User: The target is a DUF2285 domain-containing protein from Bradyrhizobium.

Target sequence: MNRPPVDPDVADAAPNESAMTTYDEQHVVTYIRLLQAEGEGADWREVARIVLHIDPEREPERARTAYQSHLARAKWVTEQGRLLRGAGSK

Starting nanobody, numbered sequentially: QVQLQESGGGLVQPGGSLRLSCAASGFKFSKSYMYWVRQAPEKGLEWVSVIWADGDKEYYADSVKGRFTVSRDNAKNTLYLQMNSLKPEDAAQYYCAKDGFSPERLALEVRGQGTQVTVSS

Predicted structure:
């Protein structure tokens, strides 16, 4: 049984599926860190370096794609959970 | 200056319960996602739980789901972990953590000194 790692490596792009995937389950911490960093106004390039382990100076397009797709996925995952749990509340 | 102090660890038998506490100061606790992580000897940090800043949602590692409950009291700047049905594999140093971002910091870098949980047969 896999335990979600604290600081996993990431794919070049996050899933774009209409349902939760195994990848999403393994990247919950990654998603939460992206959301918190965005709320704190962090520079996306530093977030890509620290959270996604992609050097934006060496691989700028890879870093941008990974950041944008994972942030979008993080929002979807957390909103999907809230919509499912929020029937009749919040 | 950010400070986190974990407490409530101890020695319990398999099937026992413990309640960990984390006293927080030096930052806007109510605006921060908070984490529980743990580290067993010769192993890396393992994520246990995360709780939203407002306490609205929480997630758990599969290995503790159904047995552990994370909660927070934003009025007291305190994070909690209720651990039930403890198993030998839960033995570890437990840390509460706050994510911090700077070029020199790694994920979940800001954490306390930890509190030891030992489960003896």
């Amino acid at each position: 049984m896999n335990r979600p790692p604290v600081d996993p490596d990431v794919a070049d792009a996050a899933p774009n599926e209409s349902a939760m995937t195994t990848y999403d389950e393994q990247h919950v911490v990654t998603y939460i860190r992206l959301l918190q960093a965005e709320g704190e106004g962090a520079d996306w390039r530093e977030v890509a370096r620290i959270v996604l382990h992609i050097d934006p100076e060496r691989e700028p397009e890879r870093a941008r794609t990974a950041y944008q797709s994972h942030l979008a996925r993080a929002k979807w995952v957390t909103e999907q959970g809230r919509l499912l749990r929020g029937a009749g509340s919040k | 200056q950010v400070q986190l102090q974990e407490s409530g660890g101890g020695l319990v038998q398999p099937g026992g319960s413990l309640r960990l506490s984390c006293a927080a100061s030096g930052f806007k606790f109510s605006k921060s996602y908070m984490y529980w992580v743990r580290q067993a000897p010769e192993k890396g940090l393992e994520w246990v739980s995360v709780i939203w800043a407002d306490g609205d949602k929480e997630y758990y590692a599969d290995s503790v789901k159904g047995r552990f409950t994370v909660s927070r009291d934003n009025a007291k700047n305190t994070l909690y972990l209720q651990m039930n049905s403890l198993k030998p594999e839960d033995a570890a140093q437990y840390y509460c953590a706050k994510d911090g971002f700077s070029p020199e910091r790694l994920a979940l870098e800001v954490r306390g000194q930890g509190t030891q949980v030992t489960v003896s047969s």

Reply: The structures and effects described here are a model's predictions, unverified by measurement.

User: What does Tyr33→Phe/Trp52→Phe/Glu109→Leu do to the nanobody?

Reply: The start has no reliable pose, so the old contacts are unknown. This mutant is predicted to boost binding and becomes the current lead. Phe33 in CDR1 lies against target Ile32, Leu35 and Gln36, with a backbone hydrogen bond to Gln36. Phe52 in CDR2 meets target Ile32 and Thr78, while Leu109 in CDR3 grazes Val6. Covering nonpolar surface probably helps, though no single change can be credited.

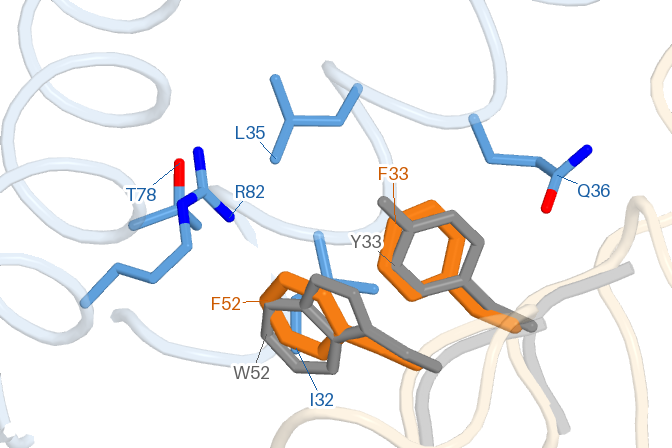
Tyr33→Phe/Trp52→Phe near target Ile32, Leu35, Gln36 and Thr78, with old side chains gray, new ones orange and target residues blue. Each close-up shows one of several predicted models, with close polar atoms joined by dashes; only those that persist from model to model count as bonds in the text.

User: What about Phe101→Val?

Reply: Phe101 in CDR3 touches target Arg33, Gln36, Ala37, Glu40 and Val51. Computed binding goes down, and no dependable pose remains. In this loop, valine may be too small to replace the ring.

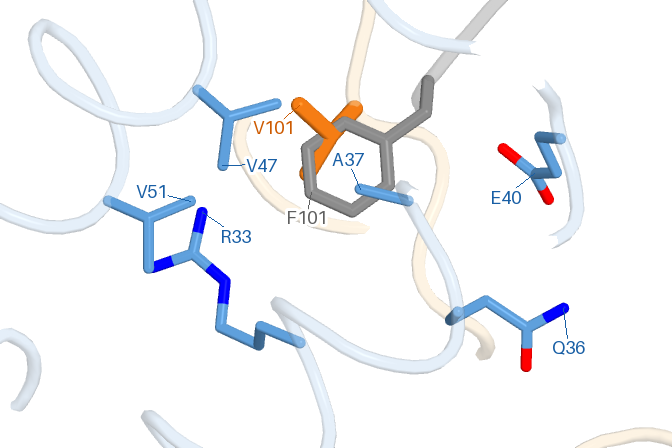
Phe101→Val beside target Arg33, Gln36, Ala37 and Glu40.

User: And Tyr35→Arg/Phe101→Thr/Leu106→Val?

Reply: Besides the Phe101 contacts, Tyr35 in CDR1 brushes target Val29, Ile32 and Arg33, and Leu106 in CDR3 meets target Glu46 and Ile50. The modelled interface deteriorates sharply, leaving the placement uncertain. Arginine near target Arg33 could add repulsion to the loss of two rings.

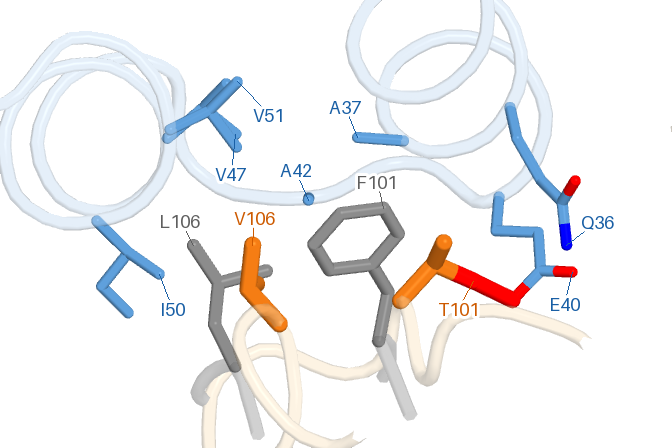
Phe101→Thr/Leu106→Val near target Gln36, Ala37 and Ile50.

User: How does Tyr35→Asp/Lys57→Gln/Phe101→Lys fare?

Reply: Lys57 in CDR2 touches target Gly81, while both rings sit by the helix carrying Arg33. The mutant is computed to be very unfavorable and has no clear pose. Charges at 35 and 101 may be costly to bury.

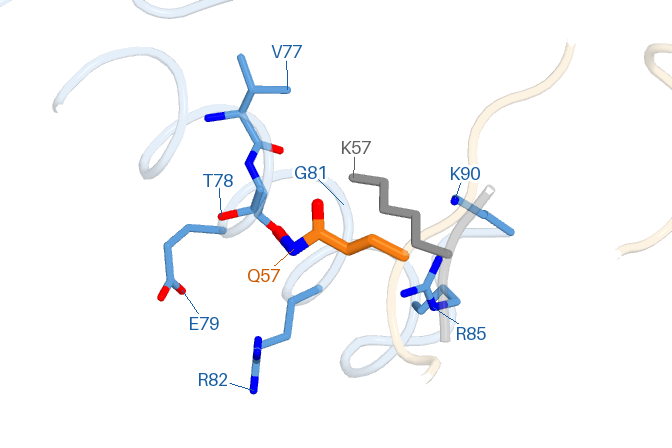
Lys57→Gln near target Thr78, Gly81 and Arg82.

User: What happens with Phe101→Val/Leu106→Val/Ala107→Gly?

Reply: Phe101 reaches from target Arg33 to Val51, Leu106 meets target Glu46 and Ile50, and Ala107 has no lasting contact. Computed binding goes up greatly, making this the current lead. Val101 touches target Gln36, Ala37 and Glu40, Val106 adds Val47, and the Gly107 backbone hydrogen-bonds to Arg33. Binder Tyr35, Asp99 and Leu109 also gain packing. Since Val101 alone was unfavorable, the smaller residues probably work together to let CDR3 settle closer.

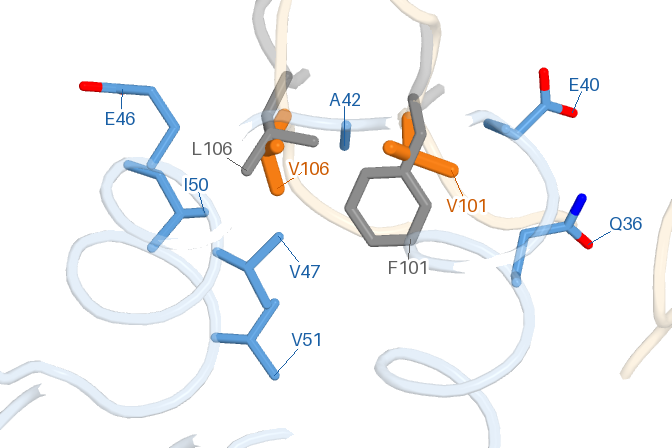
Phe101→Val/Leu106→Val beside target Gln36, Glu40, Val47 and Ile50.

User: And Val101→Leu?

Reply: Val101 rests on target Gln36, Ala37 and Glu40. The modelled interaction gets weaker. Leucine touches target Ala37 and Ile50, and binder Lys31 and Phe33 lose their backbone hydrogen bonds to Gln36. Its shape may nudge CDR1 away.

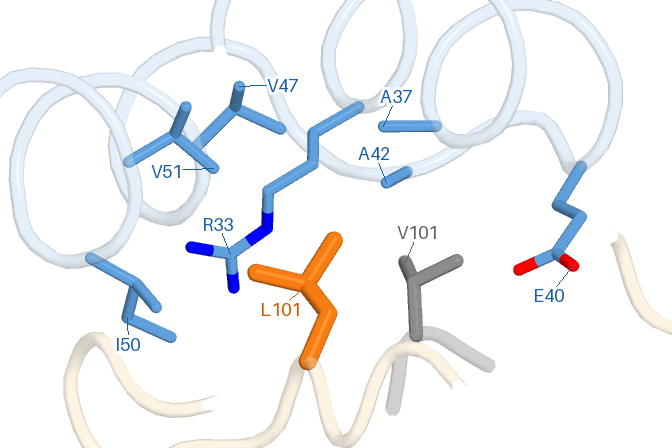
Val101→Leu near target Ala37, Glu40 and Ile50.

User: What does Tyr35→Asp/Tyr59→Val/Asp99→Glu do?

Reply: Tyr35 covers target Val29 and Ile32, Tyr59 in CDR2 hydrogen-bonds to the Thr78 backbone, and Asp99 in CDR3 forms a salt bridge with Arg33. This is predicted to diminish binding severely, with no trustworthy pose. Aspartate at 35 plausibly suits its nonpolar neighbors poorly, but its effect is not isolated.

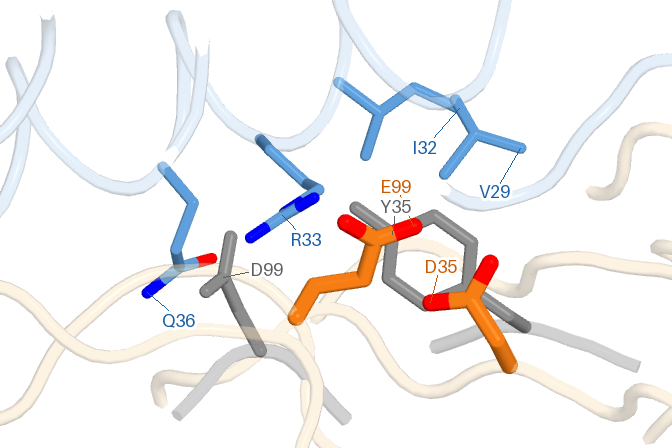
Tyr35→Asp/Asp99→Glu beside target Val29, Ile32 and Arg33.

User: How about Val50→Tyr?

Reply: Val50 in CDR2 sits against target Ile32. Computed binding goes down steeply, and the nanobody cannot be reliably placed. There is probably too little room for a ring.

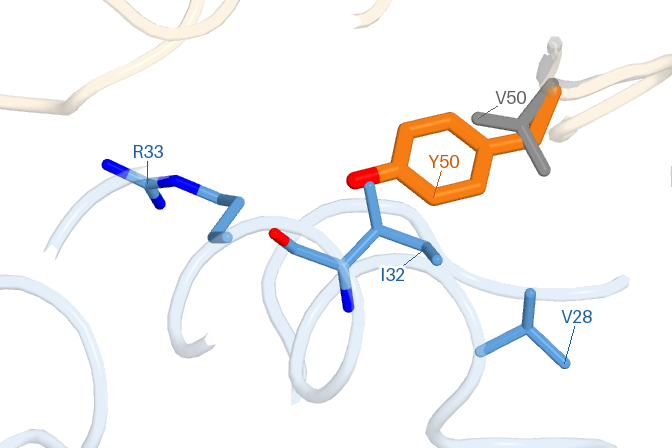
Val50→Tyr overlaid on the earlier pose, near target Val28, Ile32 and Arg33.

User: And Phe52→Ser/Tyr59→Met/Leu108→Pro?

Reply: Phe52 touches target Ile32 and Thr78, Tyr59 also meets Thr78, and Leu108 in CDR3 skims Asp7 and Arg33. The modelled interface improves, and this becomes the current lead. Ser52 makes no consistent contact, Met59 reaches target Ile32 and Leu84, and Pro108 grazes Arg33 and Ile50. Methionine's packing or proline's stiffening of the loop may outweigh the lost ring.

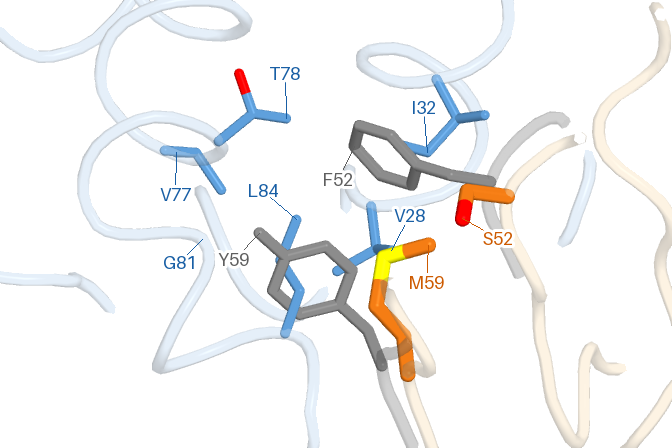
Phe52→Ser/Tyr59→Met near target Ile32, Thr78 and Leu84.

User: What comes of Met59→Phe/Asp99→Thr/Leu109→Trp?

Reply: Met59 touches target Ile32 and Leu84, Asp99 pairs with Arg33, and Leu109 lies against Val6 and Arg33. The modelled interaction gets much weaker. Phe59 trades target Leu84 for Thr78, and Trp109 trades Val6 for Val29. Binder Thr99 and Tyr35 now hydrogen-bond to target Gln36 in place of Lys31 and Phe33. The missing salt bridge likely contributes to the decline.

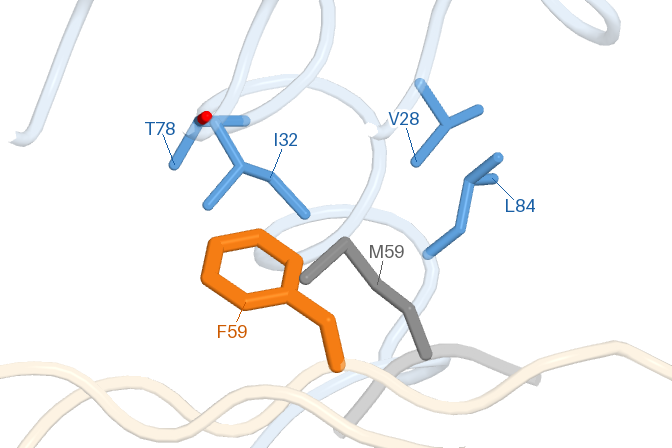
Met59→Phe beside target Ile32, Thr78 and Leu84.

User: And Met59→Asp/Asp99→Glu/Gly107→Trp?

Reply: Met59 covers target Ile32 and Leu84, while Asp99 and Gly107 hold Arg33. The combination is computed to be strongly unfavorable. Glu99 keeps the salt bridge, but Asp59 leaves target Ile32, Trp107 loses the backbone hydrogen bond, and framework contacts with target Pro4 and Val6 drop away. Charge at 59 or bulk at 107 may be responsible.

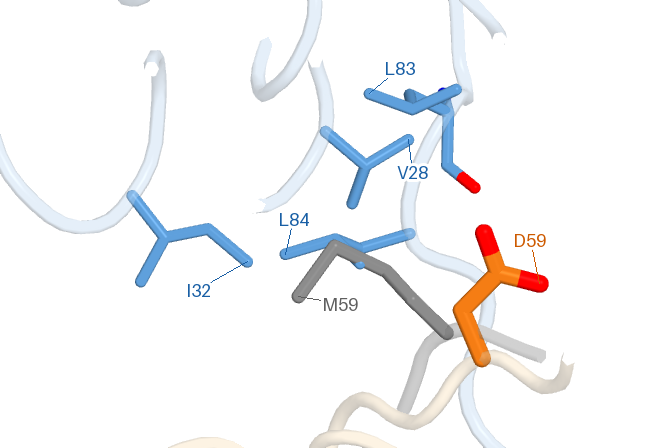
Met59→Asp near target Val28, Ile32 and Leu84.

User: How does Pro103→Leu/Val106→Gln/Leu109→Asp fare?

Reply: In CDR3, Pro103 brushes target Glu40, Val106 meets target Glu46, Val47 and Ile50, and Leu109 touches Val6 and Arg33. Computed binding goes far down, with no convincing pose. Making two hydrophobic contact residues polar is a likely cause.

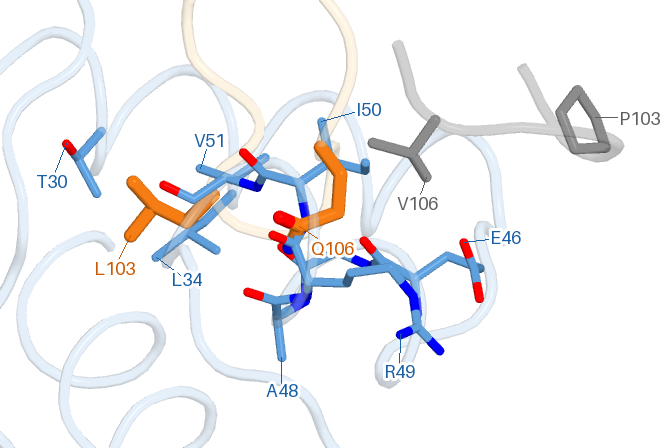
Pro103→Leu/Val106→Gln overlaid on the earlier pose, near target Glu46, Val47 and Ile50.

User: What about Leu109→Gln alone?

Reply: Leu109 spans target Val6 and Arg33. The modelled interface deteriorates badly. Glutamine only skims target Val29, and binder Val101 loses its contact with Gln36. As the two side chains are similar in size, nonpolar character seems to matter here.

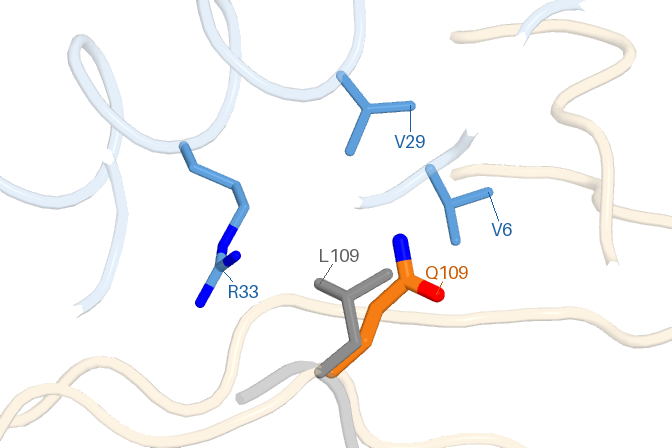
Leu109→Gln beside target Val6, Val29 and Arg33.

User: And Ser32→Ile/Phe33→Ile/Leu109→Ile?

Reply: Ser32 in CDR1 grazes target Gln36, Phe33 covers target Ile32 and Gln36, and Leu109 meets Val6 and Arg33. These changes are predicted to diminish binding greatly. The pose shifts: the isoleucine at binder position 32 finds no stable partner, Ile33 lacks the hydrogen bond to target Gln36, and Ile109 keeps only Val6. Branching near the backbone may fit poorly at one or more sites.

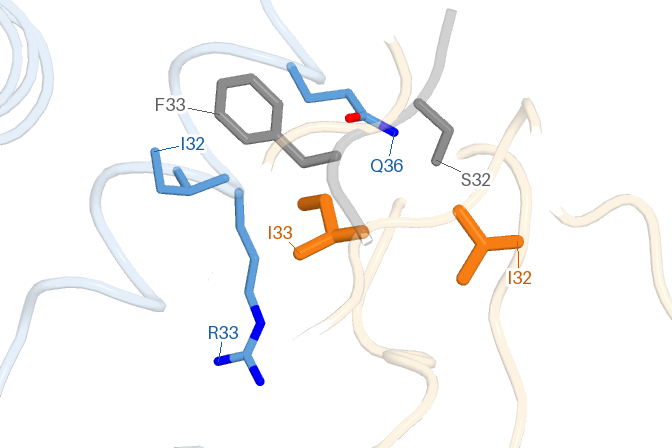
Ser32→Ile/Phe33→Ile near target Ile32, Arg33 and Gln36.

User: What does Phe33→Leu/Val101→Ile/Gly107→Glu do?

Reply: Phe33 touches target Ile32 and Gln36, Val101 meets Gln36 and Ala37, and Gly107 bonds to Arg33. Computed binding is about unchanged, so the current lead stays. Leu33 keeps only target Ile32, Ile101 adds Arg33 and Glu40, and Glu107 preserves the backbone hydrogen bond, which therefore does not require glycine. Gains and losses may cancel.

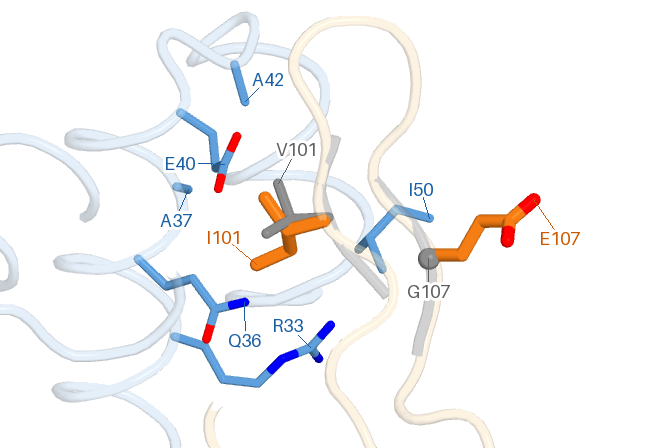
Val101→Ile/Gly107→Glu beside target Arg33, Gln36 and Glu40.

User: How about Phe33→Tyr/Met59→Tyr/Val106→Leu?

Reply: Phe33 and Met59 share target Ile32, and Val106 touches target Glu46, Val47 and Ile50. The modelled interaction gets weaker. Tyr33 and Leu106 retain the old contacts, but Tyr59 loses target Leu84, and binder Asp99 and Leu109 lose Gln36 and Val6, respectively. The added bulk may loosen the fit.

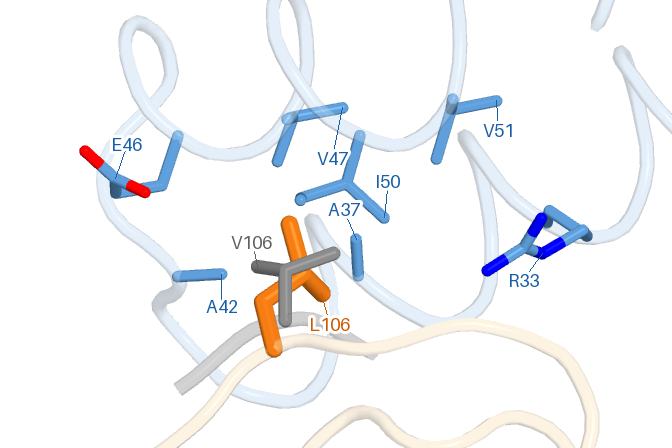
Val106→Leu near target Glu46, Val47 and Ile50.

User: And Ser52→Phe?

Reply: Ser52 has no regular partner on the target. The change is computed to be favorable and joins the current lead. Phe52 again covers target Ile32 and Thr78, and binder Phe33 regains Leu35. The earlier gain thus probably came from Met59, Pro108 or both, despite the serine.

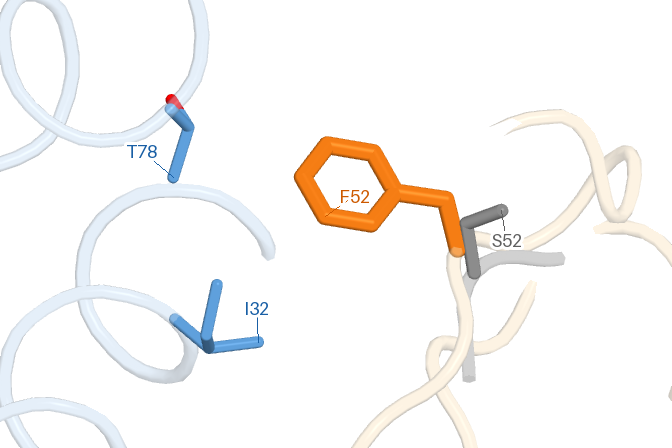
Ser52→Phe beside target Ile32 and Thr78.

User: Which design is best overall, and what does this target want?

Reply: The best, with predicted binding far above the start, is: QVQLQESGGGLVQPGGSLRLSCAASGFKFSKSFMYWVRQAPEKGLEWVSVIFADGDKEMYADSVKGRFTVSRDNAKNTLYLQMNSLKPEDAAQYYCAKDGVSPERVGPLVRGQGTQVTVSS

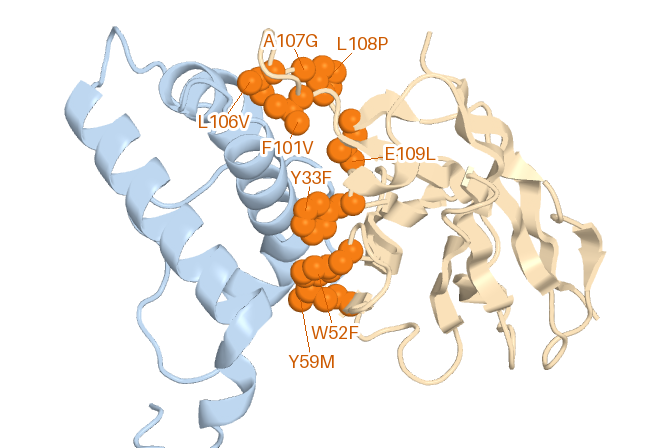
The whole complex, with the target pale blue, the binder pale orange and side chains that differ from the start as orange spheres.

The predictions favor nonpolar cover around target Ile32: rings at binder positions 33, 35 and 52, a small Val50, and Met59 on nearby target Val28. Target Gln36 takes backbone hydrogen bonds from binder Lys31 and Phe33, while target Arg33 pairs with an acid at 99 and the backbone at 107. CDR3 does best with compact Val101 and Val106 alongside Gly107 and Pro108, plus leucine at 109. The binder's framework, including Glu46 and Trp47, holds target Arg3, Pro4 and Val6.

The predictions argue against a large ring at 50, a polar residue at 109, leucine at 101, or shrinking Phe101 without its loop neighbors. Charges at 35, 59 and 101 also look unfavorable, though they appear only alongside other changes.